Editing a minibinder against a DUF411 domain-containing protein

The target is a DUF411 domain-containing protein from Hyphomicrobiales.

Target sequence: MNWRQLLLSSAMVALSASAALAQTVEVFKDANCGCCGGWIAHMRQNGFTVAAANVTPERMDQIKAKAGLTEDTSSCHTAFIGGYFVEGHVPAQDVIRLLAERPDAMGLTAPGMPLGSPGMDGAGVEPYEVLLVLDGGRTEVFASH

Starting binder sequence: PPSPKQLYENLYELAQDILKDAKAILAAAAAADDDDDDDDDVENLEALVAIAERMIKQFEERLRRHQ

Computed backbone of the complex, before any changes:
């Protein structure tokens, strides 16, 4: 058995795993959202391809309404990946788990801008929850941080 | 609150509306004097087109699985 055959087999498996983690995160944000940039960098550092575009505040409100987000489940930016929304400063590890489990749900939200969430690192740390948003707008705790 | 199928239909229609609007603005810009185009605005509109096209595919898949 030669080393080249073993290396090729390992590379094929690694490439497949990398492609699954490199799914594009589709981000809508306000042009003036500074903390959105921090979250986008966090996602890229964790293996996601991120595409972001600025929209008007009116369009942002339409996106959130169409996704079924409410005041209680909303944050500063709205992202979409794998047919799910990802609202706000959700840690990449929770998005990875969402995509692995693919629950019968609408998406994830970290409502508001919790201190210590990705992109909010400079102002301190507070406990926060990432919520799974279900049919009918019900929520469950998906992760606690 | 809308059903999951209704939410995916709403997001699919939204992505189509975003795509339509972004393409119309780009087409109007292409018909104007090219020397006056703002590269940052065009770059953002091109990003919106690409995002909308990918979202349409994502929500088509979710609608199919929801059948």
């Amino acid at each position: 058995m030669n080393w080249r055959q073993l290396l090729l087999s390992s590379a094929m498996v690694a490439l497949s795993a990398s492609a699954a983690l490199a799914q594009t995160v589709e981000v809508f944000k306000d042009a003036n959202c500074g903390c959105c940039g921090g979250w986008i960098a966090h996602m890229r550092q964790n293996g996601f391809t991120v595409a972001a575009a600025n929209v008007t505040p009116e369009r942002m409100d339409q996106i959130k309404a169409k996704a079924g987000l409410t005041e209680d489940t909303s944050s500063c930016h709205t992202a979409f990946i794998g047919g799910y929304f990802v609202e706000g400063h959700v840690p990449a590890q929770d998005v990875i788990r969402l995509l692995a489990e693919r629950p019968d749900a609408m998406g994830l939200t970290a409502p508001g801008m919790p201190l210590g969430s990705p992109g909010m690192d400079g102002a301190g740390v507070e406990p926060y929850e990432v919520l799974l948003v279900l049919d009918g707008g019900r929520t469950e705790v998906f992760a606690s941080h | 609150p809308p059903s999951p199928k209704q939410l995916y239909e709403n997001l699919y229609e939204l992505a189509q509306d975003i795509l339509k609007d972004a393409k119309a603005i780009l087409a109007a810009a292409a018909a104007a004097d090219d020397d006056d185009d703002d590269d940052d605005d065009v770059e953002n509109l091109e990003a919106l087109v690409a995002i909308a096209e990918r979202m349409i595919k994502q929500f088509e898949e979710r609608l199919r699985r929801h059948q």

All structures and binding outcomes here are computed predictions, not measurements.

Problem 1. Would M55R hurt how the starting binder sticks to the target?

Solution. Yes, it is predicted to hurt badly. The binder's Met55, in helix 2, rests against the target's Glu26, Phe28 and Phe80. With arginine there, no reliable bound arrangement emerges. A charged group is probably hard to accommodate beside two aromatic rings, even with a glutamate nearby. The starting binder remains the best design so far.

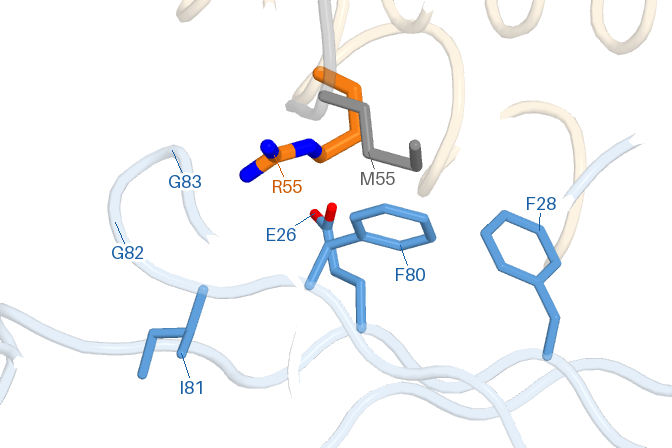
M55R, with the old side chain in gray, the new one in orange and target residues, including Glu26, Phe28 and Phe80, in blue. Each close-up shows one of several predicted models, with close polar atoms joined by dashes; the description keeps to bonds found in a majority of the models.

Problem 2. Does combining L7N with A47L sacrifice binding strength?

Solution. No, predicted strength is preserved. In helix 1, Asn7 touches the target's Met106 just as Leu7 does, suggesting that this contact does not need a large hydrophobic side chain. Binder position 47, in helix 2, only grazes the target's Ala52 and Ala53 as either alanine or leucine. Neither edit is kept.

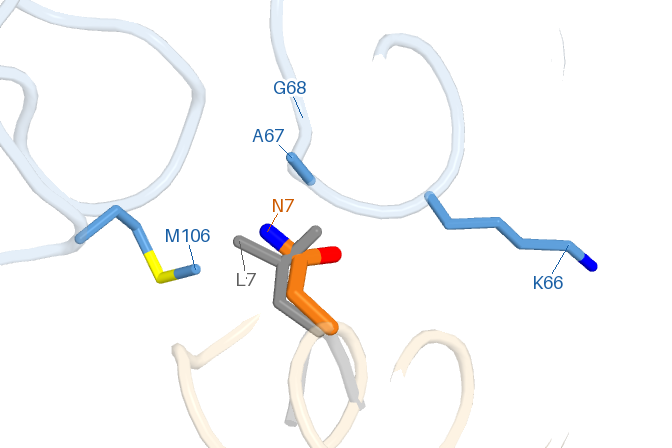
L7N near the target's Ala67 and Met106.

Problem 3. Do L11W and D21V bring about stronger binding than that of the best design so far?

Solution. No; modelled binding roughly matches it. Leu11, in helix 1, contacts the target's Lys66, Ala67 and Phe80. Tryptophan retains these, reaches the target's Tyr84, Phe85 and Met106, and hydrogen-bonds to the Lys66 backbone. Further along the helix, valine gives up Asp21's salt bridge to the target's Arg59. Gain and loss may cancel, or both may matter little. The pair is dropped.

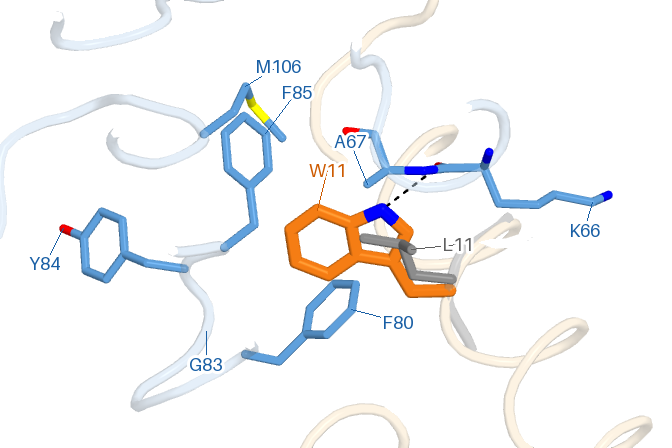
L11W among the target's Lys66, Ala67, Phe80, Tyr84, Phe85 and Met106.

Problem 4. True or false: I51F with R62A strengthens binding to the target.

Solution. False; predicted binding gets much weaker. Ile51, in helix 2, lies across the target's strand residues Glu26, Phe28 and Ala51 to Ala53, and phenylalanine adds Val27. Alanine loses binder Arg62's hydrogen bond to the target's Gly83 backbone and its contact with Tyr84. The binder's Asp17 and Asn44 also part from the target's Arg59 and Asn54, respectively. The bulky ring may shift the helix, but either edit could be responsible. Both are discarded.

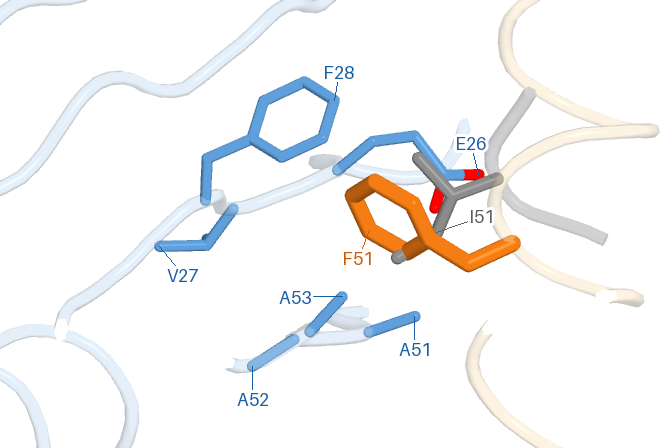
I51F over the target's Glu26 to Phe28 and Ala51 to Ala53.

Problem 5. Is complex formation with the target favoured or disfavoured by N44D with R62Q?

Solution. Disfavoured, the model says. Asn44, in helix 2, hydrogen-bonds to the backbone of the target's Asn54, whereas aspartate hardly reaches that residue, perhaps because its side chain cannot donate a hydrogen bond. The binder's Gln62 still touches the target's Gly83, but lacks arginine's hydrogen bond and Tyr84 contact. This trial cannot separate the losses, and neither edit stays.

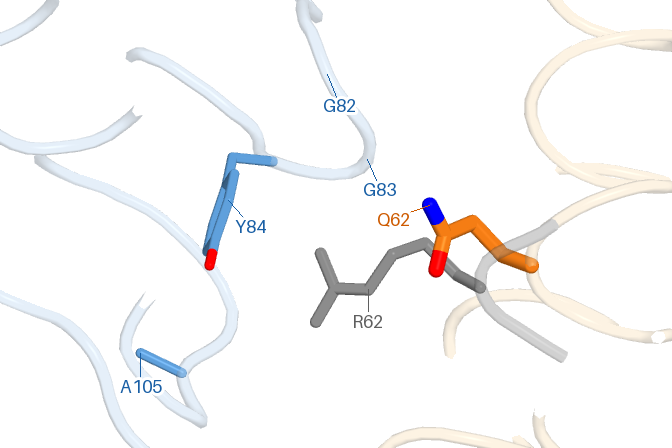
R62Q beside the target's Gly83 and Tyr84.

Problem 6. What is the expected affinity change for the L7Q, M55W variant?

Solution. A decrease. Gln7 keeps the target's Met106 and adds a hydrogen bond to the Ala67 backbone. Trp55 still meets the target's Phe28 and Phe80 but leaves Glu26, while the binder's Ile18, Ile51 and Arg54 each lose some packing. That pattern suggests tryptophan wedges the surfaces apart, although its effect is not isolated. The starting binder stands.

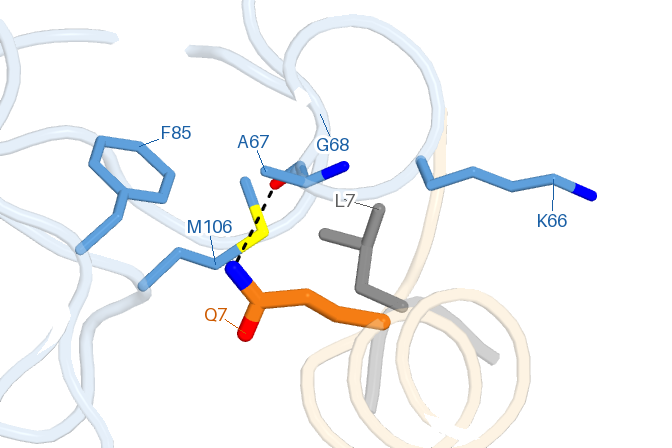
L7Q near the target's Ala67 and Met106.

Problem 7. Would L7T hurt how this binder sticks to the target?

Solution. No, it should actually help. Thr7 touches the target's Ala67 as well as Met106, and the binder's Leu14 gains contact with the target's Arg59. A short, branched side chain may let helix 1 settle more snugly. Reaching Ala67 is no guarantee, since Gln7 does so in a variant that fares worse. L7T is carried forward in the new best design so far.

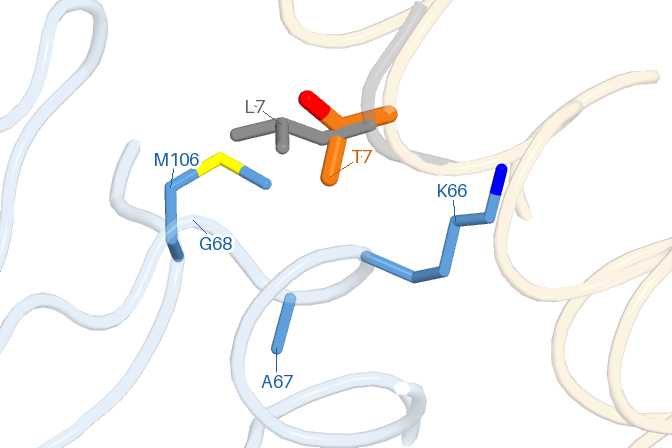
L7T beside the target's Ala67 and Met106.

Problem 8. Does L11I together with R62Q sacrifice binding strength?

Solution. No, computed strength holds about level. Ile11 keeps the target's Ala67 and Phe80 but misses Lys66, and the binder's Gln62 touches the target's Gly83 without arginine's hydrogen bond. The binder's Leu14 also slips away from the target's Arg59 and Gln62. The contacts do not explain why these losses cost so little. The pair is not adopted.

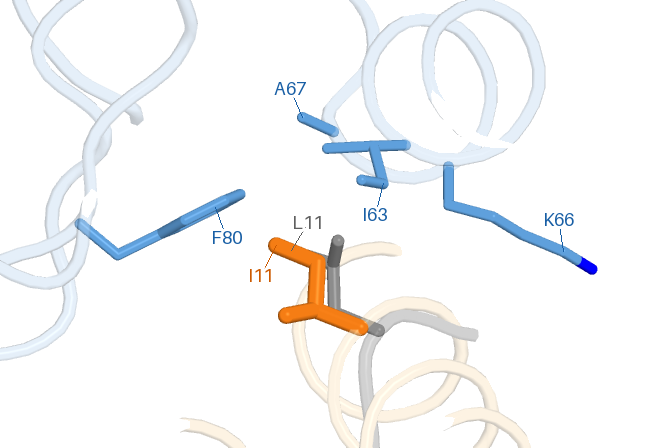
L11I near the target's Lys66, Ala67 and Phe80.

Problem 9. Do D17K and R62Q bring about stronger binding than that of the best design so far?

Solution. Yes, stronger binding is predicted. The immediate contacts do not explain it: in helix 1, Lys17 replaces a salt bridge to the target's Arg59 with like charges side by side, and the binder's Gln62 again forgoes the hydrogen bond to the target's Gly83. However, the binder's Tyr8 now bonds to that backbone, its Gln58 leans against Gly83, and its Ile18 reaches the target's Ile63. A better overall fit may outweigh the losses. Both edits are carried forward, with no way to divide the credit.

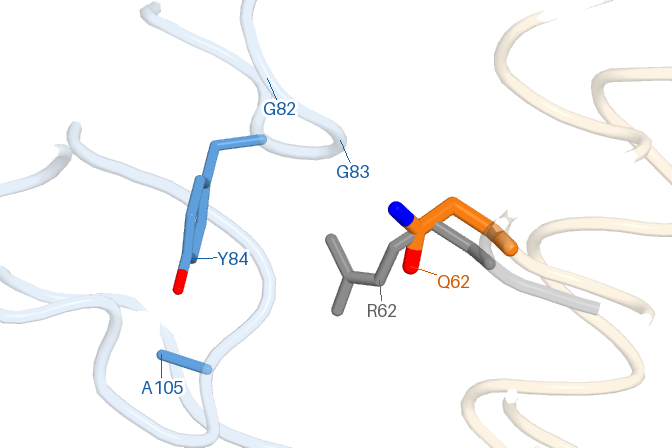
R62Q beside the target's Gly82, Gly83 and Tyr84.

Problem 10. True or false: L11I alone strengthens binding of the best design so far.

Solution. False; modelled binding gets weaker. Ile11 again misses the target's Lys66. The binder's Tyr8 loses its bond to the target's Gly83, and its Ile18 and Leu48 lose the target's Ile63 and Val55, respectively. Branching close to the backbone may disturb how this version sits. Since L11I with R62Q makes little difference in trial 8, the cost may depend on the surrounding residues. Leu11 stays.

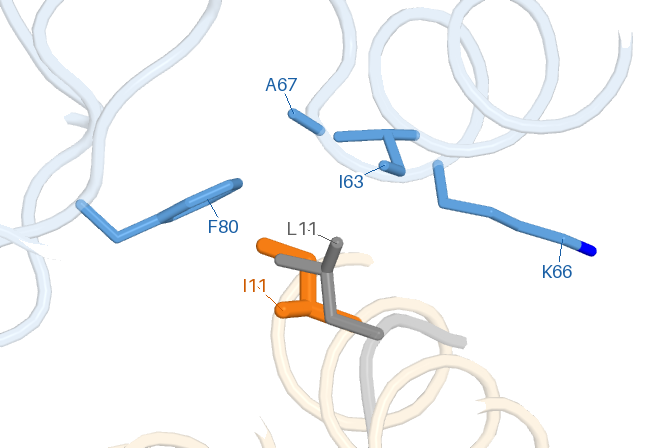
L11I among the target's Ile63, Lys66, Ala67 and Phe80.

Problem 11. Is complex formation favoured or disfavoured by Y8Q with R54E?

Solution. Strongly disfavoured, by prediction. In helix 1, Gln8 preserves Tyr8's hydrogen bond to the target's Gly83 but not its contact with Met106. In helix 2, Arg54's salt bridge to the target's Glu26 gives way to neighbouring negative charges. The binder's Phe59 also leaves the target's Phe80. Repulsion and lost aromatic packing could both contribute, and the edits are dropped.

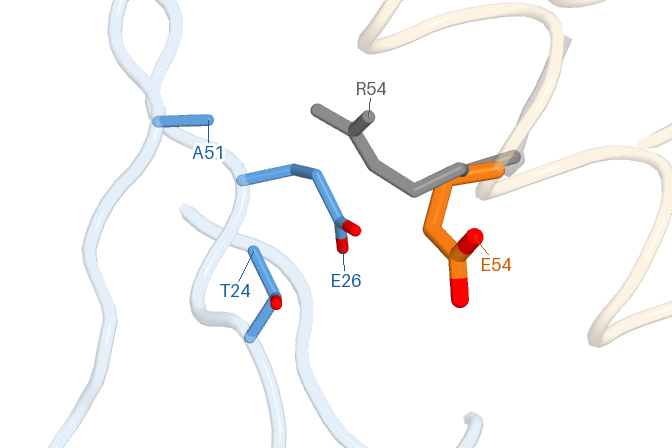
R54E near the target's Thr24 and Glu26.

Problem 12. What is the expected affinity change for the I51M, R54M variant?

Solution. A decrease. Met51 keeps isoleucine's contacts and adds the target's Val27, as phenylalanine does. Met54 touches the target's Thr24 and Glu26 but cannot form a salt bridge. The binder's Gln58 picks up a hydrogen bond to Glu26, while its Tyr8 loses the bond to the target's Gly83 and its Ile18 loses the target's Phe28 and Ile63. The extra reach apparently fails to make up for these losses. Neither edit is kept.

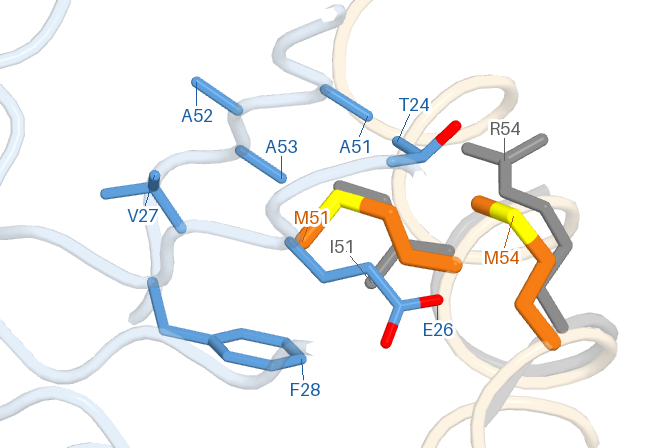
I51M and R54M over the target's Thr24, Glu26 to Phe28 and Ala51 to Ala53.

Problem 13. Would I18Y with L48N hurt how this binder sticks to the target?

Solution. Yes, severe harm is predicted. Ile18, in helix 1, contacts the target's Phe28, Arg59 and Ile63, while Leu48, in helix 2, covers the target's Phe28, Ala53 and Val55. After the edits, the model cannot place the binder with confidence. Tyrosine may crowd this largely hydrophobic patch, and asparagine may be too polar for it. Both are discarded.

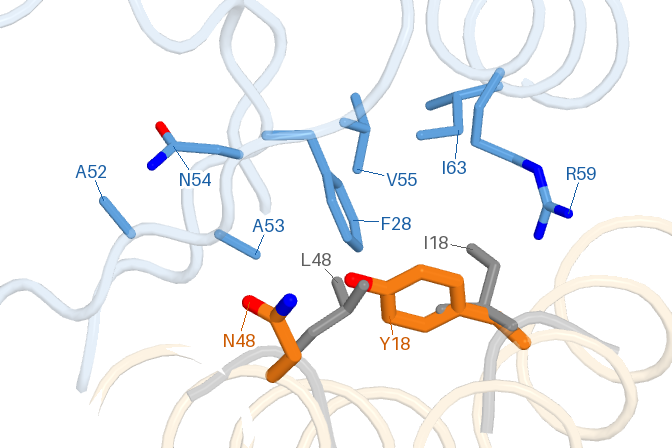
I18Y and L48N around the target's Phe28, Ala53, Val55, Arg59 and Ile63.

Problem 14. Does pairing Y8K with D21S sacrifice binding strength?

Solution. Yes, a great deal of predicted strength is sacrificed. Lys8 loses tyrosine's contact with the target's Met106 and its hydrogen bond to Gly83, while Ser21 loses the salt bridge to the target's Arg59. That bridge also disappears in trial 3 without a net penalty, so suspicion falls more on removing Tyr8, though neither edit is tested alone. The best design so far is unchanged.

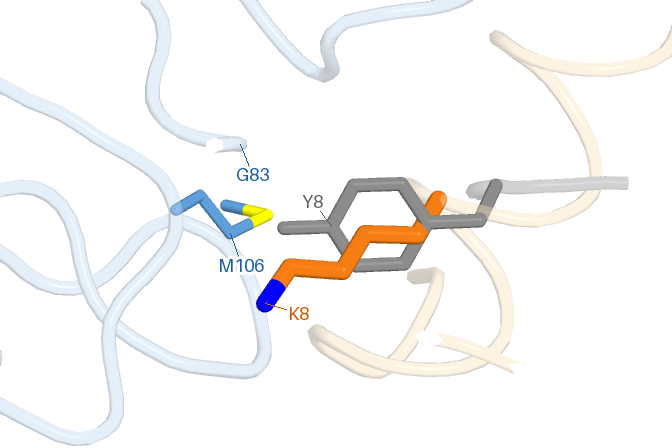
Y8K near the target's Gly83 and Met106.

Problem 15. Do D33P and M55V bring about stronger binding than that of the best design so far?

Solution. Yes, the computed binding is stronger. Binder position 33, in the loop between the helices, has no lasting target contact before or after, though proline could stiffen that loop. The binder's Val55 retains methionine's contacts with the target's Glu26, Phe28 and Phe80, and its Gln58 now lies against the target's Phe80 and Ile81. A compact hydrophobic residue may let helix 2 sit closer, consistent with the poorer arginine and tryptophan variants. Either edit may contribute, and both are carried forward.

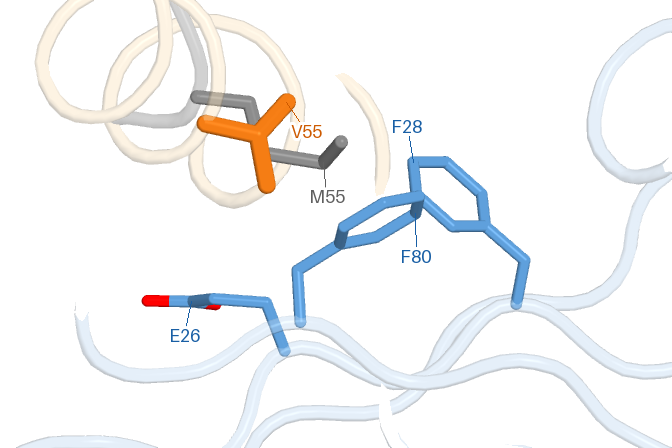
M55V against the target's Glu26, Phe28 and Phe80.

Problem 16. True or false: P4M with K57A strengthens binding to the target.

Solution. False; predicted binding is essentially unchanged. Pro4, early in helix 1, touches the target's Met106 and Asp135. Methionine adds the target's Asp104 and Ala105, and its backbone hydrogen-bonds to Asp135. Binder position 57, in helix 2, stays clear of the target with either side chain. Extra contact at this edge seems to be worth little, and the edits are not kept.

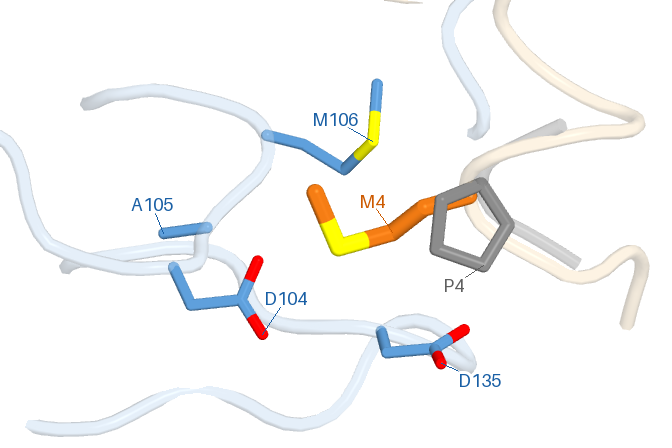
P4M beside the target's Asp104, Ala105, Met106 and Asp135.

Problem 17. Is complex formation favoured or disfavoured by F59M?

Solution. Neither; it is modelled as about the same. Phe59, in helix 2, meets the target's Phe80, whereas methionine only brushes Gly83. The binder's Tyr8 loses its hydrogen bond, but its Ile18 and Gln58 regain contact with the target's Phe28 and Gly83, respectively. The aromatic pairing appears dispensable, perhaps because other residues compensate. Phe59 stays.

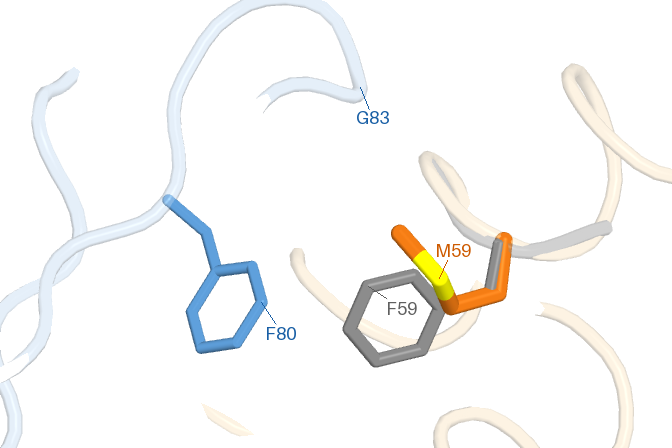
F59M near the target's Phe80 and Gly83.

Problem 18. What is the expected affinity change for the N10H, L48V variant?

Solution. A large decrease. In helix 1, His10 touches the target's Lys66 just as Asn10 does. Val48 keeps the target's Ala53 but falls short of its Phe28 and Val55. The binder's own Val55 also loses Phe28, and its Tyr8 loses the hydrogen bond. Shortening Leu48 is the likelier cause, in keeping with the asparagine variant, although neither substitution is isolated. Both edits are dropped.

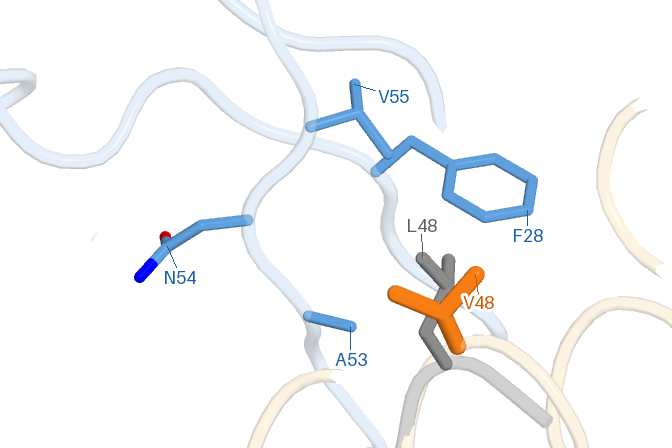
L48V near the target's Phe28, Ala53 and Val55.

The best design overall comes from trial 15. It carries L7T, D17K, D33P, M55V and R62Q, and is predicted to bind far better than the starting binder, with a confidently modelled interface.

Final binder sequence: PPSPKQTYENLYELAQKILKDAKAILAAAAAAPDDDDDDDDVENLEALVAIAERVIKQFEEQLRRHQ

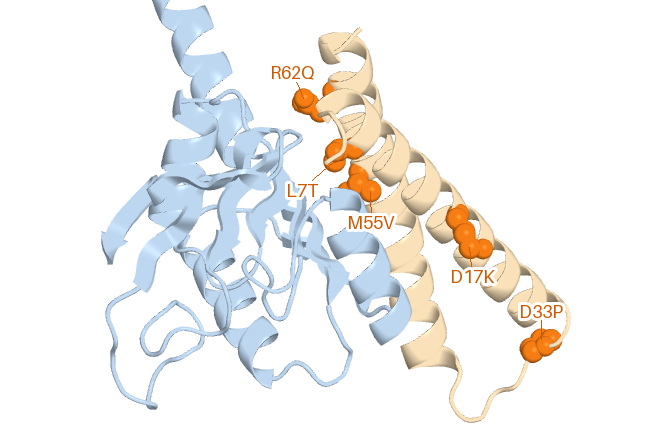
The whole final complex, with the target in pale blue, the binder in pale orange and side chains that differ from the start as orange spheres.

The predictions favour a binder that covers the target's hydrophobic surface around Phe28, Phe80 and Ile63 with aliphatic side chains of well-matched size. On helix 2, that means leucine at 48 for its reach, isoleucine at 51 and compact valine at 55. On helix 1, it means small threonine at 7, leucine at 11 and 14, and isoleucine at 18. Around this core they favour Tyr8, spanning the target's Gly83 and Met106, Arg54 paired with the target's Glu26, and Asn44 bonded to the target's Asn54 backbone. Binder positions 4, 47, 57 and 59 look more tolerant, and the salt bridge from position 17 is not required.

The predictions argue against charge or great bulk at binder position 55, shorter side chains at 48, larger rings at 18 or 51, and replacing Tyr8 or Arg54. Most of these warnings come from paired edits, so they are less certain than the one against M55R. Throughout, added contacts alone are a poor guide to predicted binding, which seems to depend more on keeping both helices well seated.